Substitutions in an antibody Fv designed against RSPRY1

Target, from human RING finger and SPRY domain-containing protein 1 (RSPRY1): LFLKEGRQLTYEKVNLSSIRAMLNSNDVSEYLKISPHGLEARCDASSFESVRCTFCVDAGVWYYEVTVVTSGVMQIGWATRDSKFLNHEGYGIGDDEYSCAYDGCRQLIWYNARSKPHIHPCWKEGDTVGFLLDLNEKQMIFFLNGNQLPPEKQVFSSTVSGFFAAASFMSYQQCEFNFGAKPF

Starting Fv (heavy chain H: and light chain L:, each numbered sequentially): VH: QVQLQESGPGLVKPSQTLSLTCSFSGFSLSTEGYYVGWIRQPSGKGLEWLAHIDWDDYTYYNPSLKSRLTISKDTSKNQVSLKITSVTAADTAVYFCARSPHWGYWFDPWGQGTLVTVSS VL: DIQMTQSTSSLSASVGDRVTITCRASQSIYSYLNWYQQKPGKAVKLLIYYASTLQSGVPSRFSGSGSGTDYTLTISSLQQEDFATYFCQQSYDDPYTFGQGTKLEIK

This is the structural model for those sequences.
């Protein structure tokens, strides 16, 4: 599931259109490990490590899911290309004006390094977290096991480019992405 | 005890700017946790959310009124202010301020309200 | 905007009655629905948030239920102090809109 070699180019190329959506080993902070199939990531460093997926979306309605493998601190959501990985400063996805993230460990939504609580319980191993991006209505919606939160809109006031699925991981945190290869 | 109290001019002429102040006690907008917002009620009608402001100075406005509204705060005085420009008779209402937790958008507690009449 | 409709504008009942007040949203609001009580000359009071969670200090005769677009406030045994106007409010999406109110009159 995880790279054993420690190189940035760690996952196999996929030539099928539905499988090409994966985590981008060329758009990742230094110490995040990405599985050979590109759908699972784990942090083994003390810094807050980040990644974007390979697919940028600028129109329509998009949805992906994550399976929680470890129940610790992760910030998972959407980021533009302008979001910077400031992993040695403790900043992750949701900690700038170009990204918005769900944190199921601390029960927070993150935008522009501000947090607000949400009403979902803390996530547990095996939980399914959903991520909807509606570029027609300019809103993001987060789900825990099919239960949705109110839409998030603030990130659209600062963004002029398309979005990637993106995530940040505290030490030893791990999750698995489903960009549509498995049924939702 | 958490308390909020509205104050305003009572009477405002059409086309002028309506200025309202919410003075509150028992909590602070200098730390994370709360919004203060404004809701109005025209006579014999329902309630309409206008705006709110959080501890970090982010402002939120009813989109239908945004061009005419300005919300601000003075944390040292525990006050939140609302201005409404270019008023008309449709702006005649009782104006309430209320507290809301930032993780929810329910209002508790409310002030007692202040009547503002727009008349020439 | 999400429109909130309280189909009954006025309701008469006697002390001890079970009273149900309804509220319908123009789209699903996923239980992000709050209930308020307004008495003449008094500040508005939060009764219930998130459709069914009773606010601290509110008597247990008040309860909320519903899902999707249809929500209800129930008073299980009406008391004389419950004479008031009741508003629903959705907290799912801005602007955070209110129903027009249901006035509860005690015979």
């Amino acid at each position: 599931l995880f790279l054993k070699e420690g190189r940035q180019l760690t996952y196999e190329k996929v030539n099928l259109s539905s499988i090409r959506a994966m985590l981008n080993s060329n758009d990742v902070s230094e110490y995040l490990k990405i599985s050979p199939h590109g759908l699972e990531a784990r942090c083994d460093a003390s810094s807050f490590e980040s990644v974007r997926c390979t697919f940028c979306v600028d129109a329509g309605v998009w949805y992906y899911e994550v399976t929680v493998v470890t129940s610790g601190v992760m910030q998972i959501g959407w980021a533009t290309r302008d979001s910077k990985f400031l992993n040695h400063e403790g900043y992750g996805i949701g900690d700038d004006e170009y990204s918005c993230a769900y944190d199921g460990c601390r029960q927070l939504i993150w935008y522009n390094a501000r947090s607000k609580p949400h009403i979902h319980p803390c996530w547990k191993e095996g939980d399914t977290v959903g991520f909807l991006l509606d570029l027609n209505e300019k809103q993001m919606i987060f789900f825990l096991n099919g239960n949705q939160l109110p839409p998030e809109k603030q990130v659209f006031s600062s963004t002029v480019s398309g979005f990637f699925a993106a995530a940040s991981f505290m030490s030893y945190q791990q999750c698995e992405f489903n960009f549509g290869a498995k049924p939702f | 005890q958490v308390q909020l109290q509205e104050s305003g001019p009572g009477l405002v002429k059409p086309s002028q700017t309506l200025s309202l102040t919410c003075s509150f006690s028992g909590f602070s907008l200098s730390t994370e946790g709360y919004y203060v917002g404004w809701i109005r009620q025209p006579s014999g009608k329902g309630l309409e959310w206008l705006a709110h402001i959080d501890w970090d100075d982010y402002t939120y406005y009813n989109p239908s009124l945004k061009s005419r509204l300005t919300i601000s705060k003075d944390t040292s005085k525990n006050q939140v202010s609302l201005k409404i420009t270019s008023v008309t008779a449709a702006d005649t209402a009782v104006y309430f301020c209320a507290r809301s937790p930032h993780w929810g958008y329910w209002f508790d507690p409310w002030g007692q309200g202040t009547l503002v009449t727009v008349s020439s | 905007d999400i429109q909130m409709t309280q189909s009954t504008s006025s309701l008469s009942a006697s002390v001890g009655d079970r009273v149900t007040i309804t509220c319908r949203a123009s789209q699903s609001i996923y239980s992000y629905l709050n209930w308020y009580q307004q008495k003449p000359g008094k500040a508005v009071k939060l009764l219930i948030y998130y459709a069914s969670t009773l606010q601290s200090g509110v008597p247990s005769r008040f309860s909320g239920s519903g899902s999707g677009t249809d929500y209800t406030l129930t008073i299980s045994s009406l008391q004389q102090e419950d004479f008031a106007t009741y508003f629903c409010q959705q907290s799912y999406d801005d602007p955070y809109t209110f129903g027009q109110g249901t006035k509860l009159e005690i015979k």

All structures and changes in binding described here are computational predictions, not measurements.

(1) The predicted effect of L:Y30L and L:Y32V on affinity is detrimental. Both replace a CDR-L1 tyrosine with a smaller aliphatic side chain that cannot form hydrogen bonds. Neither this variant nor the starting Fv can be placed reliably on the target, so no particular contact explains the result. The starting Fv remains the parent, the design on which the next variant is built.

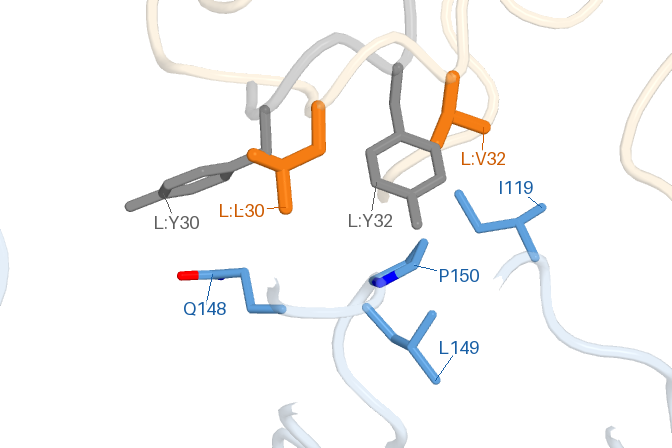
L:Y32V and L:Y30L with target Ile119, Gln148, Leu149 and Pro150, showing old side chains in gray, new ones in orange and target residues in blue. Only one of the repeated predictions is pictured each time, with dashes for its possible hydrogen bonds; some don't hold up in repeat predictions, and the text doesn't count them.

(2) As far as modelled binding goes, H:Y34V, H:P109S and L:S31Y together are highly beneficial. The Fv now adopts a defined position on the target, yet none of the new side chains makes a lasting contact with it. The benefit may be indirect: a smaller residue in CDR-H1, or release of proline's backbone constraint in CDR-H3, could let the loops settle differently. The individual contributions cannot be separated, and the variant becomes the parent.

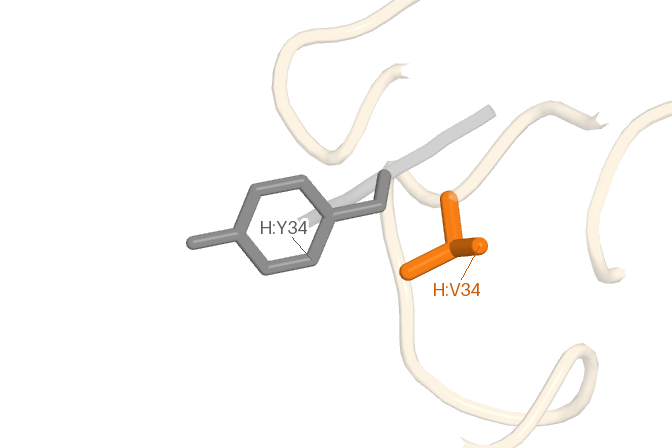
H:Y34V, with no target residue near enough to be shown.

(3) The variant carrying L:Y31S and L:Y50W is predicted to bind more strongly than the parent. L:Tyr31 had no stable contact, and the restored serine grazes target Ile119. In CDR-L2, L:Tyr50 rested against Ile119, whereas the larger tryptophan covers target His118 as well. Elsewhere, H:Tyr105 gains packing against target Pro117 and a hydrogen bond to its backbone, and L:Tyr32 gains a hydrogen bond to the Ile119 backbone. The pair may seat the Fv more closely along this stretch, and both substitutions are carried forward.

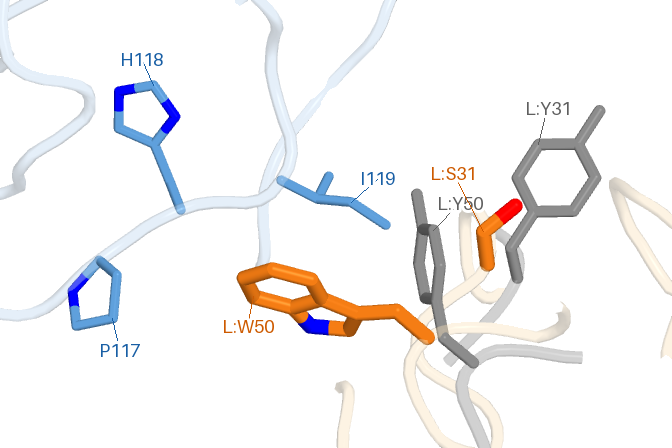
L:Y50W and L:Y31S with target Pro117, His118 and Ile119.

(4) Introducing H:E32Y and H:W106Y is expected to make the Fv bind worse. H:Glu32 only brushed target Ser115, while the tyrosine hydrogen-bonds to both its side chain and its backbone. Position H:106 has no persistent target contact with either residue, and L:Trp50 loses its packing against target His118. The added hydrogen bonds may be outweighed by that loss or by altered support within CDR-H3. The parent is retained.

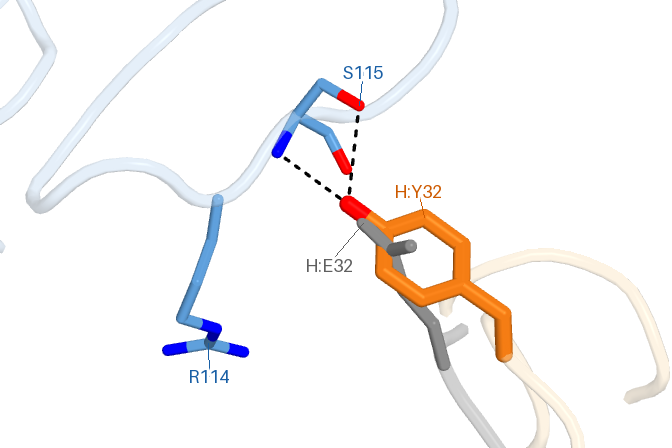
H:E32Y with target Arg114 and Ser115.

(5) For L:T53Y, L:L54R and L:Q55H, essentially no effect on affinity is expected. These CDR-L2 positions do not engage the target before or after substitution. H:Tyr60 loses its hydrogen bond to target Gln154, which suggests that this bond alone is not decisive. The substitutions are not kept.

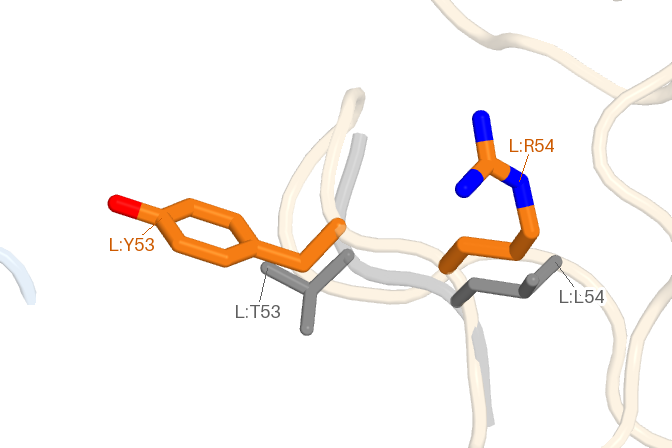
L:T53Y and L:L54R, with no target residue within drawing distance.

(6) In terms of predicted binding, L:Y30R is strongly detrimental. L:Tyr30 in CDR-L1 lies against target Gln148 and hydrogen-bonds to it, whereas arginine only skims target Ile119, Gly146, Asn147 and Gln148. As this is the sole substitution, the loss can be assigned to it. A rigid ring with a hydroxyl appears to suit this uncharged stretch of loop much better than a flexible cation. The parent keeps its tyrosine.

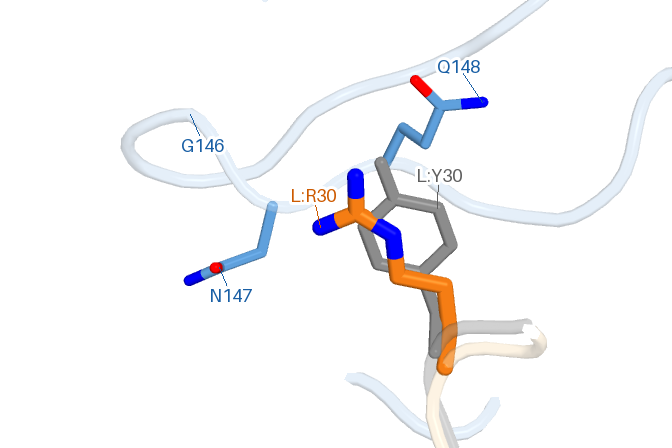
L:Y30R with target Gly146, Asn147 and Gln148.

(7) With H:G104N, H:W106Y and H:S109P, the Fv is computed to bind far more weakly than the parent. None of these CDR-H3 positions holds a target contact in either design, but their neighbors rearrange. H:Trp103 loses its hydrogen bond to the backbone of target Ser115, and H:Tyr105 loses its packing and backbone hydrogen bond at target Pro117. H:His102 instead bonds to the Ser115 backbone and leans on target Lys116. Removing a glycine and restoring a proline plausibly restricts the loop, although H:W106Y may also contribute. The parent is unchanged.

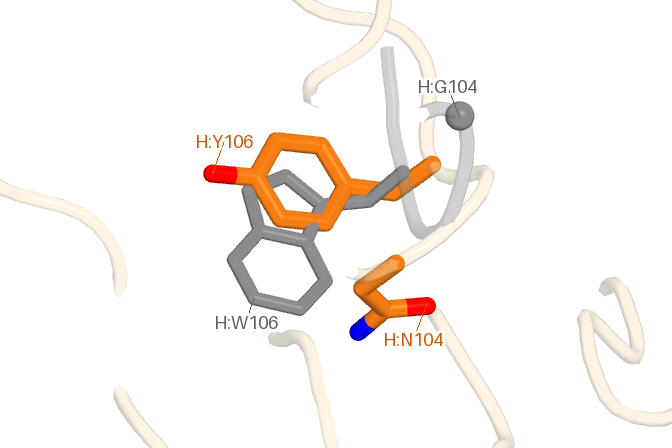
H:G104N and H:W106Y, with the parent superimposed on the variant's pose and no target residue close enough to show.

(8) Together, H:D56E, H:Y60D and L:D93W are predicted to make binding much worse. In CDR-H2, H:Glu56 keeps the salt bridge to target Arg114 but lacks the aspartate's packing, and H:Asp60 gives up the tyrosine's packing and hydrogen bond at target Gln154. In CDR-L3, L:Trp93 still meets target Pro151 and also lies against Gln139 and Lys153, but cannot form the aspartate's salt bridge to Lys153. Backbone hydrogen bonds from H:Trp103 to target Ser115 and from L:Tyr92 to target Leu149 disappear, as does H:Tyr105 packing on target Pro117. New hydrogen bonds from H:Glu32 to Ser115 and packing of H:Trp103 on Arg114 apparently do not compensate. No single substitution can be blamed, and none is kept.

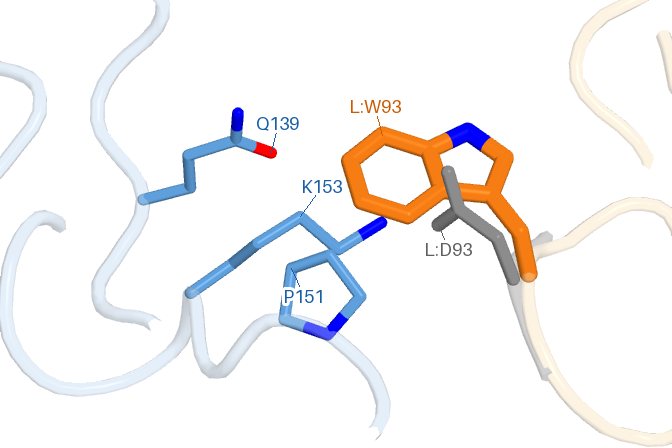
L:D93W with target Gln139, Pro151 and Lys153.

(9) The computed effect of H:H102Y, L:L54R and L:Q55E on affinity is slightly beneficial. H:His102 had no regular partner on the target, whereas the tyrosine rests against target Pro117, a commonly favorable pairing of aromatic ring and proline. The light-chain positions remain out of contact. The new packing is a plausible source of the small gain, though it is not tested alone. This variant becomes the parent.

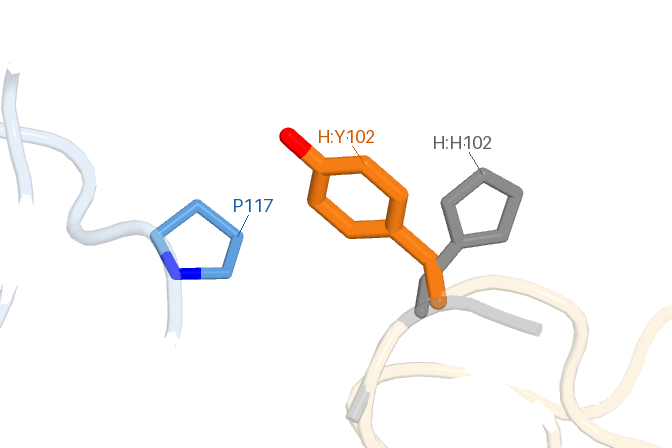
H:H102Y with target Pro117.

(10) Where target binding is concerned, H:H52Y, H:Y102H and H:S109Y are predicted to be detrimental. Histidine at H:102 preserves the packing on target Pro117 here, and neither H:52 nor H:109 engages the target before or after. However, H:Tyr58 loses its hydrogen bond to target Asn112, L:Asp93 its packing on target Pro151, and L:Asp94 its salt bridge to target Lys153. H:Trp103 and L:Tyr32 gain packing on target Ser115 and Leu149, respectively. The bulkier residues may shift the binding loops indirectly. The parent stands.

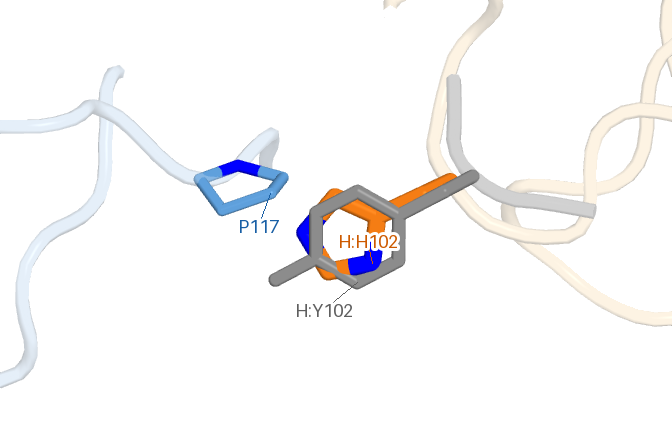
H:Y102H with target Pro117.

(11) The variant combining H:Y102H, L:S31K and L:T53Y is modelled as binding about as strongly as the parent. The contact between H:102 and target Pro117 lapses, L:Lys31 grazes target Ile119 just as the serine did, and L:53 remains unengaged. This suggests that the H:Tyr102 packing is worth little, unless the other substitutions offset its loss. The variant is not adopted.

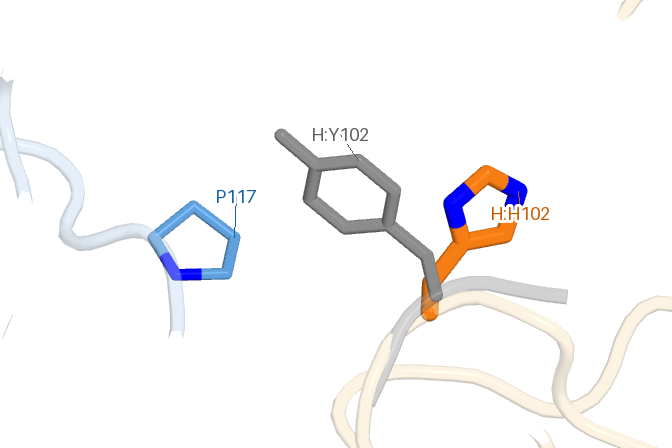
H:Y102H in this variant, shown with target Pro117.

(12) L:S28K is expected to leave the Fv binding much as before. Neither serine nor lysine at this CDR-L1 position makes a sustained target contact, so the added charge seems to have no partner. The parent is retained.

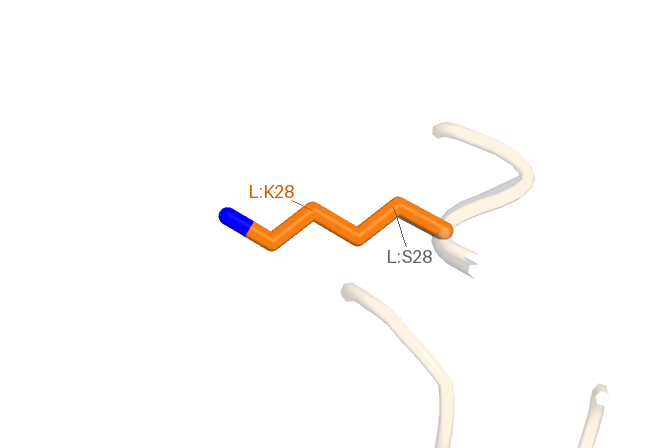
L:S28K, with no target residue close enough to appear.

(13) From L:W50L and L:Y92W, no appreciable effect on affinity is predicted. L:Leu50 loses the tryptophan's contact with target Ile119. L:Trp92 lacks the tyrosine's hydrogen bonds to target Gln148 and the Leu149 backbone, but keeps its packing on Leu149, Pro150 and Pro151 and extends it to Gln148. H:Tyr105 also loses its packing and hydrogen bond at target Pro117, and L:Tyr32 its hydrogen bond to the Ile119 backbone. The broader ring at L:92 may compensate, but the contacts do not fully explain the tolerance. The parent is unchanged.

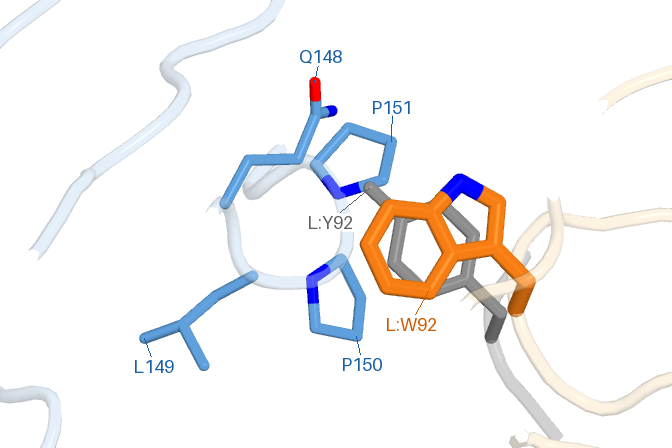
L:Y92W with target Gln148, Leu149, Pro150 and Pro151.

(14) As far as computed binding goes, H:G37S, H:W106Y and L:S31N are detrimental. Neither heavy-chain position has a stable target contact before or after, and L:Asn31 loses the serine's marginal touch on target Ile119. H:Tyr105 releases target Pro117, and L:Tyr32 no longer bonds to the Ile119 backbone. Variant 13 tolerates those same H:Tyr105 and L:Tyr32 losses, so they are an incomplete explanation. H:W106Y recurs from variants 4 and 7, hinting that the tryptophan supports CDR-H3, although it is never changed alone. The substitutions are not kept.

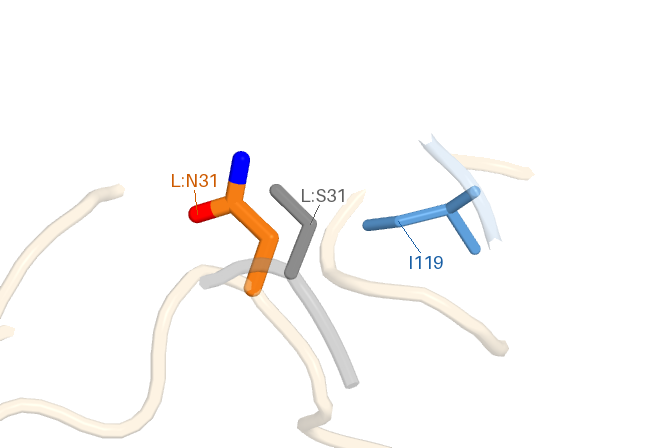
L:S31N with target Ile119.

The best design overall is variant 9, which differs from the start by H:Y34V, H:H102Y, H:P109S, L:Y50W, L:L54R and L:Q55E. It is predicted to bind far better than the starting Fv, and its interface is modelled with moderate confidence.

Final Fv: VH: QVQLQESGPGLVKPSQTLSLTCSFSGFSLSTEGVYVGWIRQPSGKGLEWLAHIDWDDYTYYNPSLKSRLTISKDTSKNQVSLKITSVTAADTAVYFCARSPYWGYWFDSWGQGTLVTVSS VL: DIQMTQSTSSLSASVGDRVTITCRASQSIYSYLNWYQQKPGKAVKLLIYWASTRESGVPSRFSGSGSGTDYTLTISSLQQEDFATYFCQQSYDDPYTFGQGTKLEIK

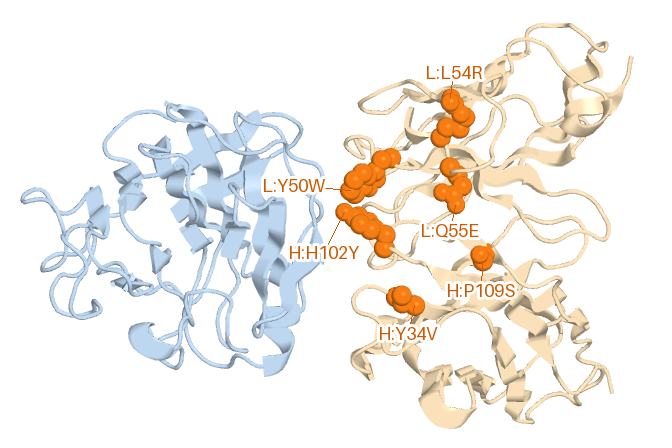
The whole final complex, with the target in pale blue, the Fv in pale orange and side chains that differ from the start as orange spheres.

The predictions favor a binder that presents aromatic side chains to two stretches of this target. Along target Ser115 to Ile119, H:Trp103, H:Tyr105 and L:Tyr32 combine packing with hydrogen bonds to the backbone, while H:Tyr102 and L:Trp50 add packing that appears more dispensable. Along target Gln148 to Pro151, L:Tyr30 has the most direct support, being strongly preferred to arginine. Position L:92 covers the same loop with tyrosine, or with tryptophan in the one combination tested.

The target's basic residues are met by short acidic side chains: H:Asp54 and H:Asp56 at Arg114, and L:Asp93 and L:Asp94 at Lys153. H:Trp55 and H:Tyr58 also lie against Arg114, while H:Tyr58 and H:Tyr60 hydrogen-bond to target Asn112 and Gln154, respectively.

On the weaker evidence of combined substitutions, the predictions favor keeping H:Val34, H:Gly104, H:Trp106 and H:Ser109, which may shape the loops without engaging the target. They disfavor proline or tyrosine at H:109 and the joint replacement of H:Asp56, H:Tyr60 and L:Asp93, and they show no gain from added charge or bulk at L:28, L:31 or L:53.